Editing a nanobody against a NifU domain

The surface this nanobody covers is a largely hydrophobic, methionine-rich patch, formed by two helices and a loop and edged with charged residues. It belongs to the NIF system FeS cluster assembly NifU C-terminal domain-containing protein from Microbacterium.

Target sequence: MQMMSSLIAEVDAALGGLRTALEAGGYGLSVDDVQPDGTVQLAVTAGSEACEECVMPDDMLVLMAERAISERGLALGGVQLRKDWPGK

Starting nanobody: QVKLEESGGGLVQAGRSLRLSCAASEHIRNFLFIGWFRQAPGKERESVAVIIGDDGYISYADSVKGRFTISRDNAKKTLYLQMNSLKPEDTAVYYCAALITDDGPYFSWGQGTQVTVSS

All structures here, and all verdicts on whether binding rises, falls or holds, are computed rather than measured. Numbering runs sequentially along each chain, with no antibody scheme. Every edit is in the binder, and each variant is compared with the parent, the best design up to that point.

Q: Binder Val50 and Tyr57 in CDR2 touch target Met60 and Arg67 respectively, while Pro105 in CDR3 meets target Thr20 and Ala21. Does V50W+Y57V+P105I impair predicted binding?

A: Yes, predicted binding is impaired, and the variant has no reliable pose. Tryptophan may be too large for valine's space, but the edits cannot be separated here. The starting design remains the parent.

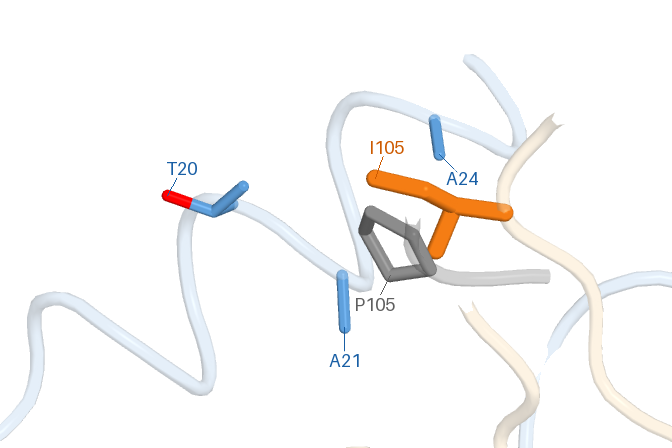
P105I beside target Thr20, Ala21 and Ala24, with the old side chain gray, the new one orange and target residues blue. Throughout, dashed lines are the polar contacts of just the one model drawn; only those that persist from model to model count as bonds in the text.

Q: In CDR2, Asp55 forms a salt bridge with target Arg67, Tyr57 lies against that arginine, and Ser59 grazes target Leu63. Can I order D55F+Y57F+S59G without worrying about losing binding?

A: No, binding is expected to drop sharply, and the parent stays. The modelled placement is uncertain. Phenylalanine cannot replace aspartate's charge, which may account for part of the loss.

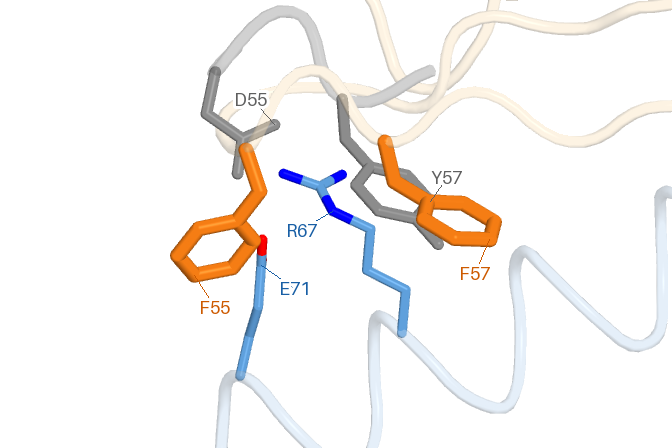
D55F and Y57F with target Arg67 and Glu71.

Q: Binder Ser59 brushes target Leu63, Pro105 meets Thr20 and Ala21, and Phe107 in CDR3 covers the target loop at Cys54, Val55 and Met56. True or false: S59L+P105F+F107N strengthens predicted binding.

A: False; predicted binding gets weaker, so the edits are dropped. No dependable pose emerges. Polar asparagine may suit the greasy loop poorly, though either other edit could contribute.

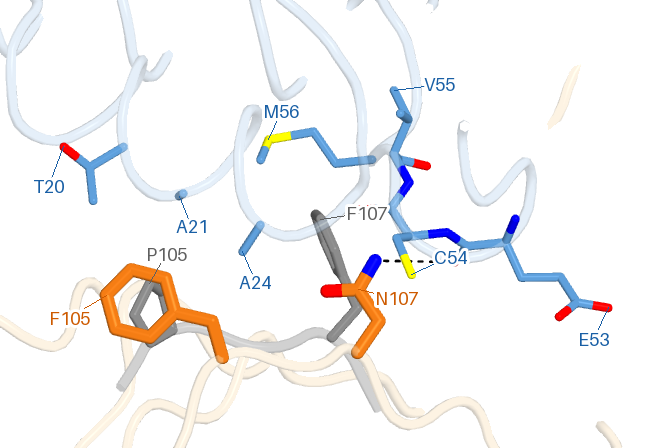
P105F and F107N with target Thr20, Ala21, Ala24 and Glu53 through Met56.

Q: Leu32 in CDR1 rests on target Met64, Tyr57 on Arg67, and Phe107 on Cys54, Val55 and Met56. Does L32E+Y57S+F107L impair modelled binding?

A: No; modelled binding is left about intact, and the parent is kept. Binder Glu32 still reaches Met64, Ser57 only skims Arg67, and Leu107 holds Val55 and Met56. The rings at 57 and 107 seem dispensable, unless gains and losses cancel.

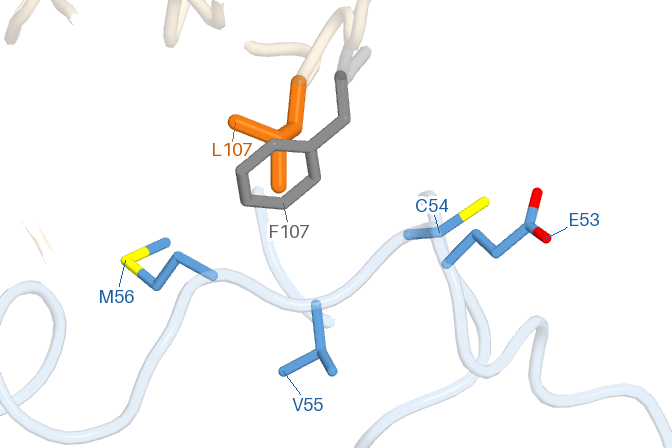
F107L against target Glu53, Cys54, Val55 and Met56.

Q: Phe33 in CDR1 contacts target Met56, Met60 and Met64. Binder Val50 also touches Met60, and Ile52 in CDR2 spans Met60, Leu63 and Arg67. Can I order F33L+V50I+I52L without risking binding?

A: No, predicted binding drops, and the parent stands. The variant cannot be placed with confidence. All these edits preserve hydrophobicity, which suggests that shape also matters around Met60.

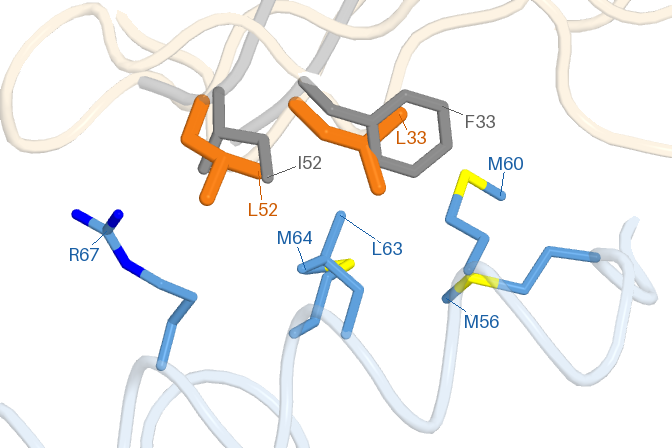
I52L and F33L with target Met56, Met60, Leu63, Met64 and Arg67.

Q: Binder Val50 sits against target Met60. True or false: V50W alone strengthens computed binding.

A: False; computed binding weakens, and valine stays. With no trustworthy pose the reason is an inference, but a bulky indole probably crowds a spot that a small side chain already fills.

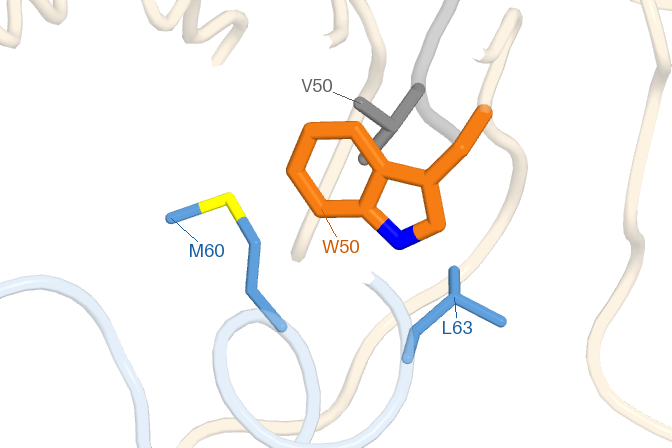
V50W next to target Met60 and Leu63.

Q: Binder Ile52 touches target Met60, Leu63 and Arg67, Tyr57 leans on Arg67, and Pro105 meets Thr20 and Ala21. Does I52T+Y57R+P105V impair predicted binding?

A: Yes, binding is predicted to suffer, and nothing is carried forward. The pose is unresolved. Threonine offers less nonpolar surface, and arginine at 57 might repel target Arg67, but neither effect is isolated.

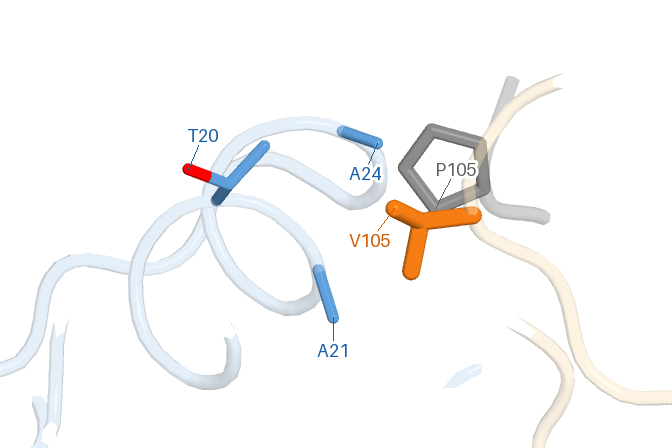
P105V near target Thr20, Ala21 and Ala24.

Q: Binder Ile52 lies across Met60, Leu63 and Arg67 on one target helix. Can I order I52F without worrying about losing binding?

A: Yes, binding is predicted to improve, and this variant becomes the parent. Phe52 touches the same residues. Its broad ring probably covers the methionine, the leucine and the arginine's aliphatic stem more fully.

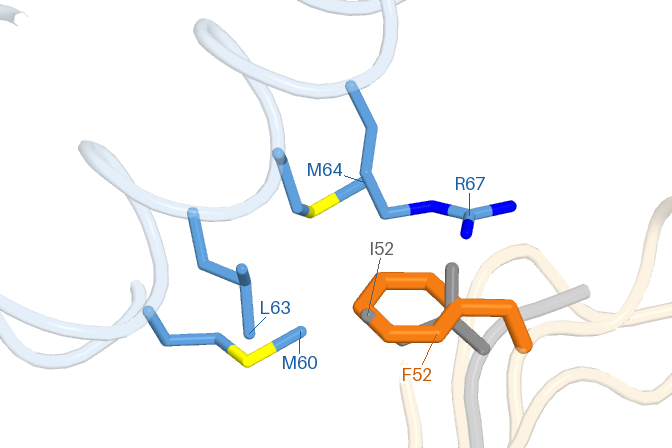
I52F against target Met60, Leu63, Met64 and Arg67.

Q: Binder Phe52 covers target Met60, Leu63 and Arg67, and Tyr57 touches Arg67. In this parent, Asp54 of CDR2 also pairs with Arg67, close to the like-charged target Glu71. True or false: F52V+D54K+Y57A strengthens predicted binding.

A: False; predicted binding falls, and the parent is retained. Val52 reaches only Arg67, Lys54 finds no lasting partner, and Ala57 hardly meets the arginine. Lost packing and the lost salt bridge are both plausible causes.

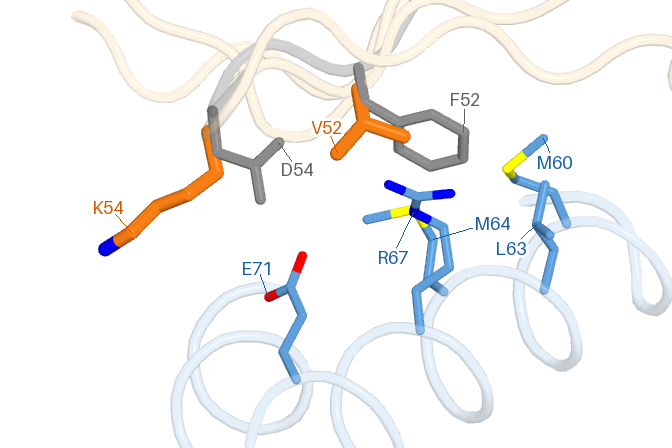
F52V and D54K with target Met60, Leu63, Met64, Arg67 and Glu71.

Q: The ring of binder Phe52 rests on target Met60, Leu63 and Arg67. Does F52S impair modelled binding?

A: Yes, modelled binding is severely impaired, so phenylalanine stays. No convincing pose is found. Small, polar serine presumably leaves this hydrophobic stretch of helix uncovered.

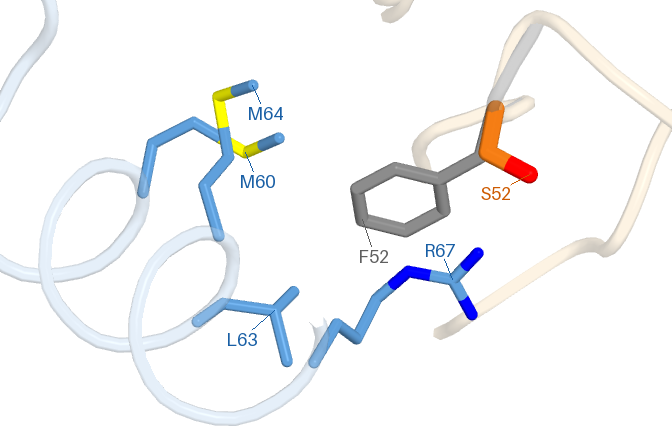
F52S, laid onto the parent's pose, with target Met60, Leu63, Met64 and Arg67.

Q: Binder Asp55 makes a salt bridge to target Arg67 while sitting near Glu71. Can I order D55N and expect to keep binding?

A: No, predicted binding drops, and aspartate is kept. Asn55 makes only glancing contact with Arg67. Because asparagine is similar in size but neutral, the attraction to Arg67 appears to outweigh any repulsion from Glu71.

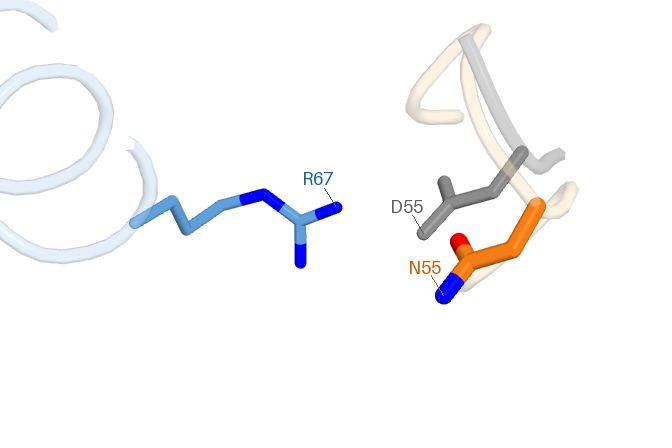
D55N beside target Arg67.

Q: Binder Asp55 pairs with target Arg67, Pro105 now touches just Ala21, and Phe107 covers Cys54, Val55 and Met56. True or false: D55P+P105L+F107D strengthens predicted binding.

A: False; predicted binding gets much weaker, and the parent is unchanged. The pose is unreliable. Removing a salt bridge and putting a charge against the nonpolar loop could each be costly.

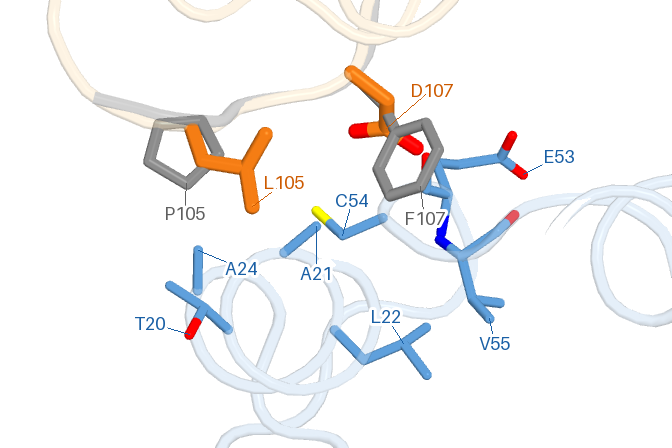
P105L and F107D, laid onto the parent's pose, with target Thr20, Ala21, Leu22, Ala24 and Glu53 through Val55.

Q: In CDR3, Asp103 has no stable target contact, Pro105 touches target Ala21, and Phe107 lies on Cys54, Val55 and Met56. Does D103G+P105Y+F107L impair computed binding?

A: No, it greatly improves computed binding, and all these edits enter the new parent. Tyr105 covers Thr20 as well as Ala21, Leu107 sits on Cys54 and Val55, and Gly103 remains out of steady contact. Tyrosine may lie well over those small helix residues, and glycine may relax CDR3. Still, no edit earns the credit alone, and an earlier variant with a ring at 105 fared worse.

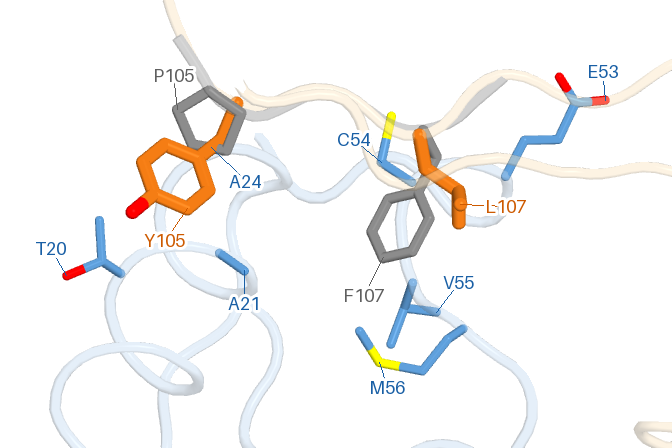
F107L and P105Y with target Thr20, Ala21, Ala24 and Glu53 through Met56.

Q: Binder Ser59 only just reaches target Leu63. Can I order S59M without worrying about losing binding?

A: No, binding is expected to fall steeply, so serine stays. Binder Met59 settles against Leu63, and Phe52 gains contact with target Met64. These added contacts do not explain the loss.

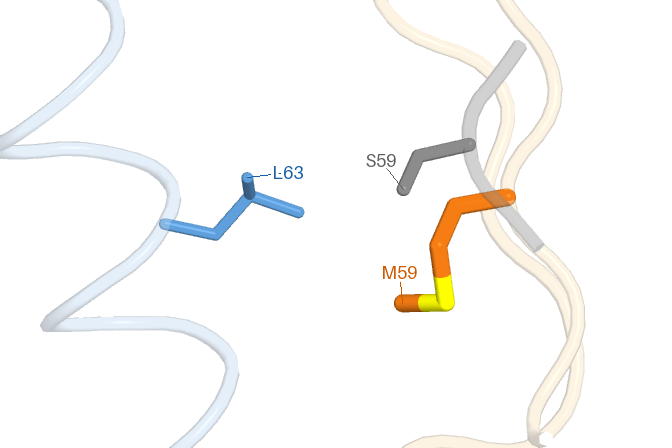
S59M next to target Leu63.

Q: Binder Phe52 covers target Met60, Leu63 and Arg67, Asp54 pairs with Arg67 near Glu71, and Leu107 touches Cys54 and Val55. True or false: F52Y+D54N+L107K strengthens predicted binding.

A: False; predicted binding is far weaker, and the edits are discarded. The binder shifts. Tyr52 leaves Arg67 and adds Met56 and Met64, Asn54 trades the salt bridge for contact with Met64, and Lys107 hydrogen bonds to the backbone of Glu53 and Val55. Framework Phe37 and Arg45 lose target Pro57, and Phe33 loses Met64. The new contacts, including some elsewhere, apparently cannot make up for the old ones.

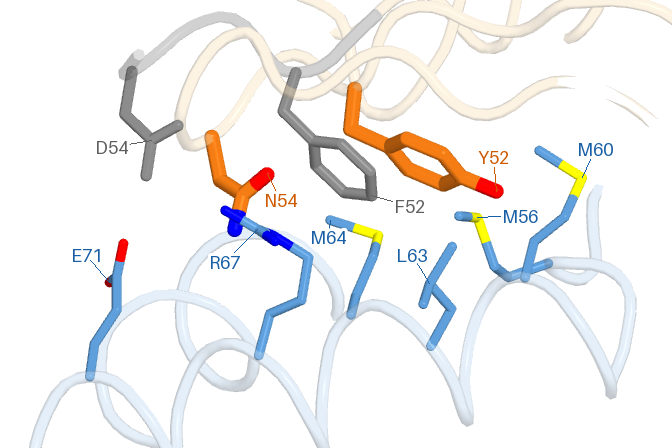
F52Y and D54N with target Met56, Met60, Leu63, Met64, Arg67 and Glu71.

Q: Binder Phe33 nestles among target Met56, Met60 and Met64. Does F33L impair modelled binding?

A: Yes, modelled binding is heavily impaired, and phenylalanine is retained. Leu33 touches Leu63 and Met64 in a displaced pose. Binder Arg45 gains a salt bridge to target Asp59, but it and Phe37 leave Pro57, and Ser47 loses its backbone hydrogen bond to Asp59. Aromatic rings pack well with methionine, and this one probably holds the binder in register.

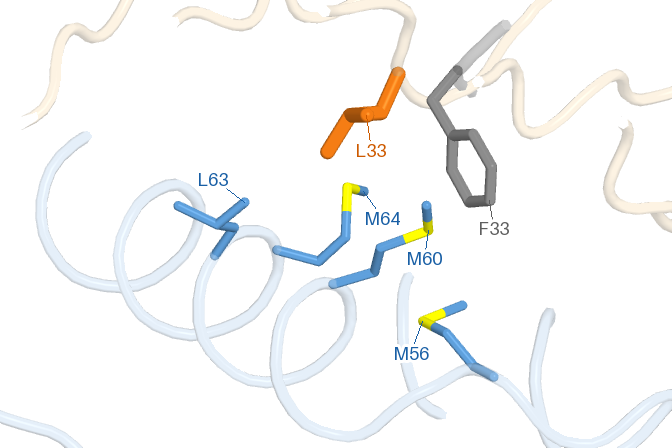
F33L with target Met56, Met60, Leu63 and Met64.

Q: Binder Leu32 touches target Met64, Phe52 covers Met60, Leu63 and Arg67, and Tyr57 rests on Arg67. Can I order L32R+F52Y+Y57G without risking binding?

A: Yes, predicted binding holds about steady, though the parent is not replaced. Arg32 keeps Met64, Tyr52 covers Leu63, Met64 and Arg67, and Gly57 has no persistent contact. Elsewhere, binder Tyr105 gains Gly17 and Leu99 gains Met64, while Phe33 loses Met56 and the framework contacts rearrange. Gains and losses may roughly balance.

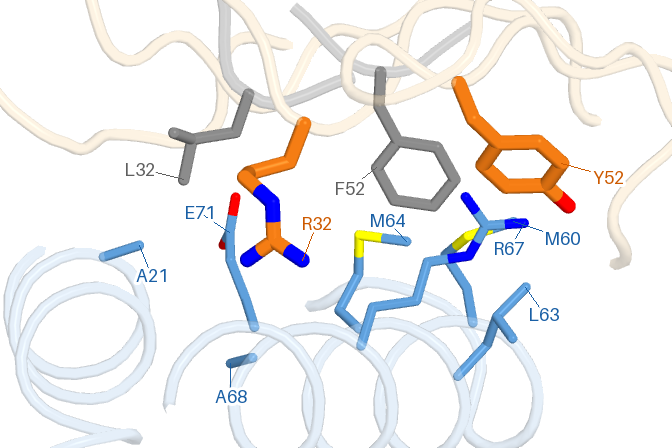
F52Y and L32R with target Ala21, Met60, Leu63, Met64, Arg67, Ala68 and Glu71.

The best design overall carries I52F+D103G+P105Y+F107L. It is predicted to bind far better than the start, with a confidently modelled interface.

Final nanobody: QVKLEESGGGLVQAGRSLRLSCAASEHIRNFLFIGWFRQAPGKERESVAVIFGDDGYISYADSVKGRFTISRDNAKKTLYLQMNSLKPEDTAVYYCAALITDGGYYLSWGQGTQVTVSS

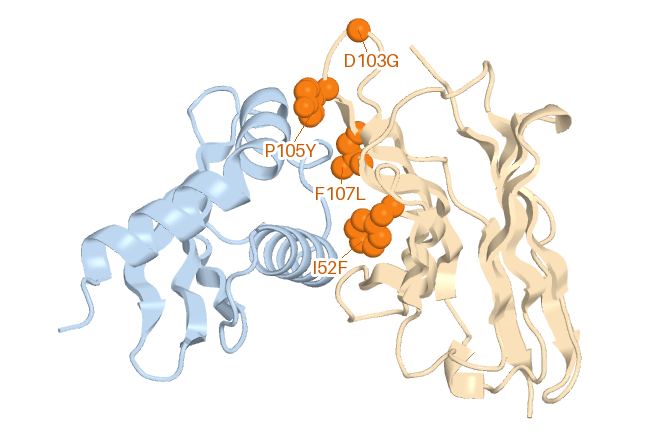
The final complex, with the target pale blue, the binder pale orange and side chains that differ from the start as orange spheres.

The predictions favor aromatic cover for the target's hydrophobic center: binder Phe33 on Met56, Met60 and Met64, and Phe52 on Met60, Leu63 and Arg67, with compact Val50 alongside. Target Arg67 wants negative charge, supplied by Asp55 and Asp54, though only Asp55 is tested alone. In CDR3, Tyr105 over Thr20 and Ala21 and Leu107 on Cys54 and Val55 are favored as a set with Gly103. The framework completes the modelled interface, with Phe37, Arg45 and Trp109 on target Pro57, and hydrogen bonds from Ser47 to Asp59 and from Trp109 to the Glu53 backbone.

Binder positions 32 and 57 appear tolerant. The predictions argue against leucine at 33, tryptophan at 50, a small polar residue at 52, a neutral one at 55 and methionine at 59. Polar or charged side chains at 107 also look unfavorable, though they appear only alongside other edits.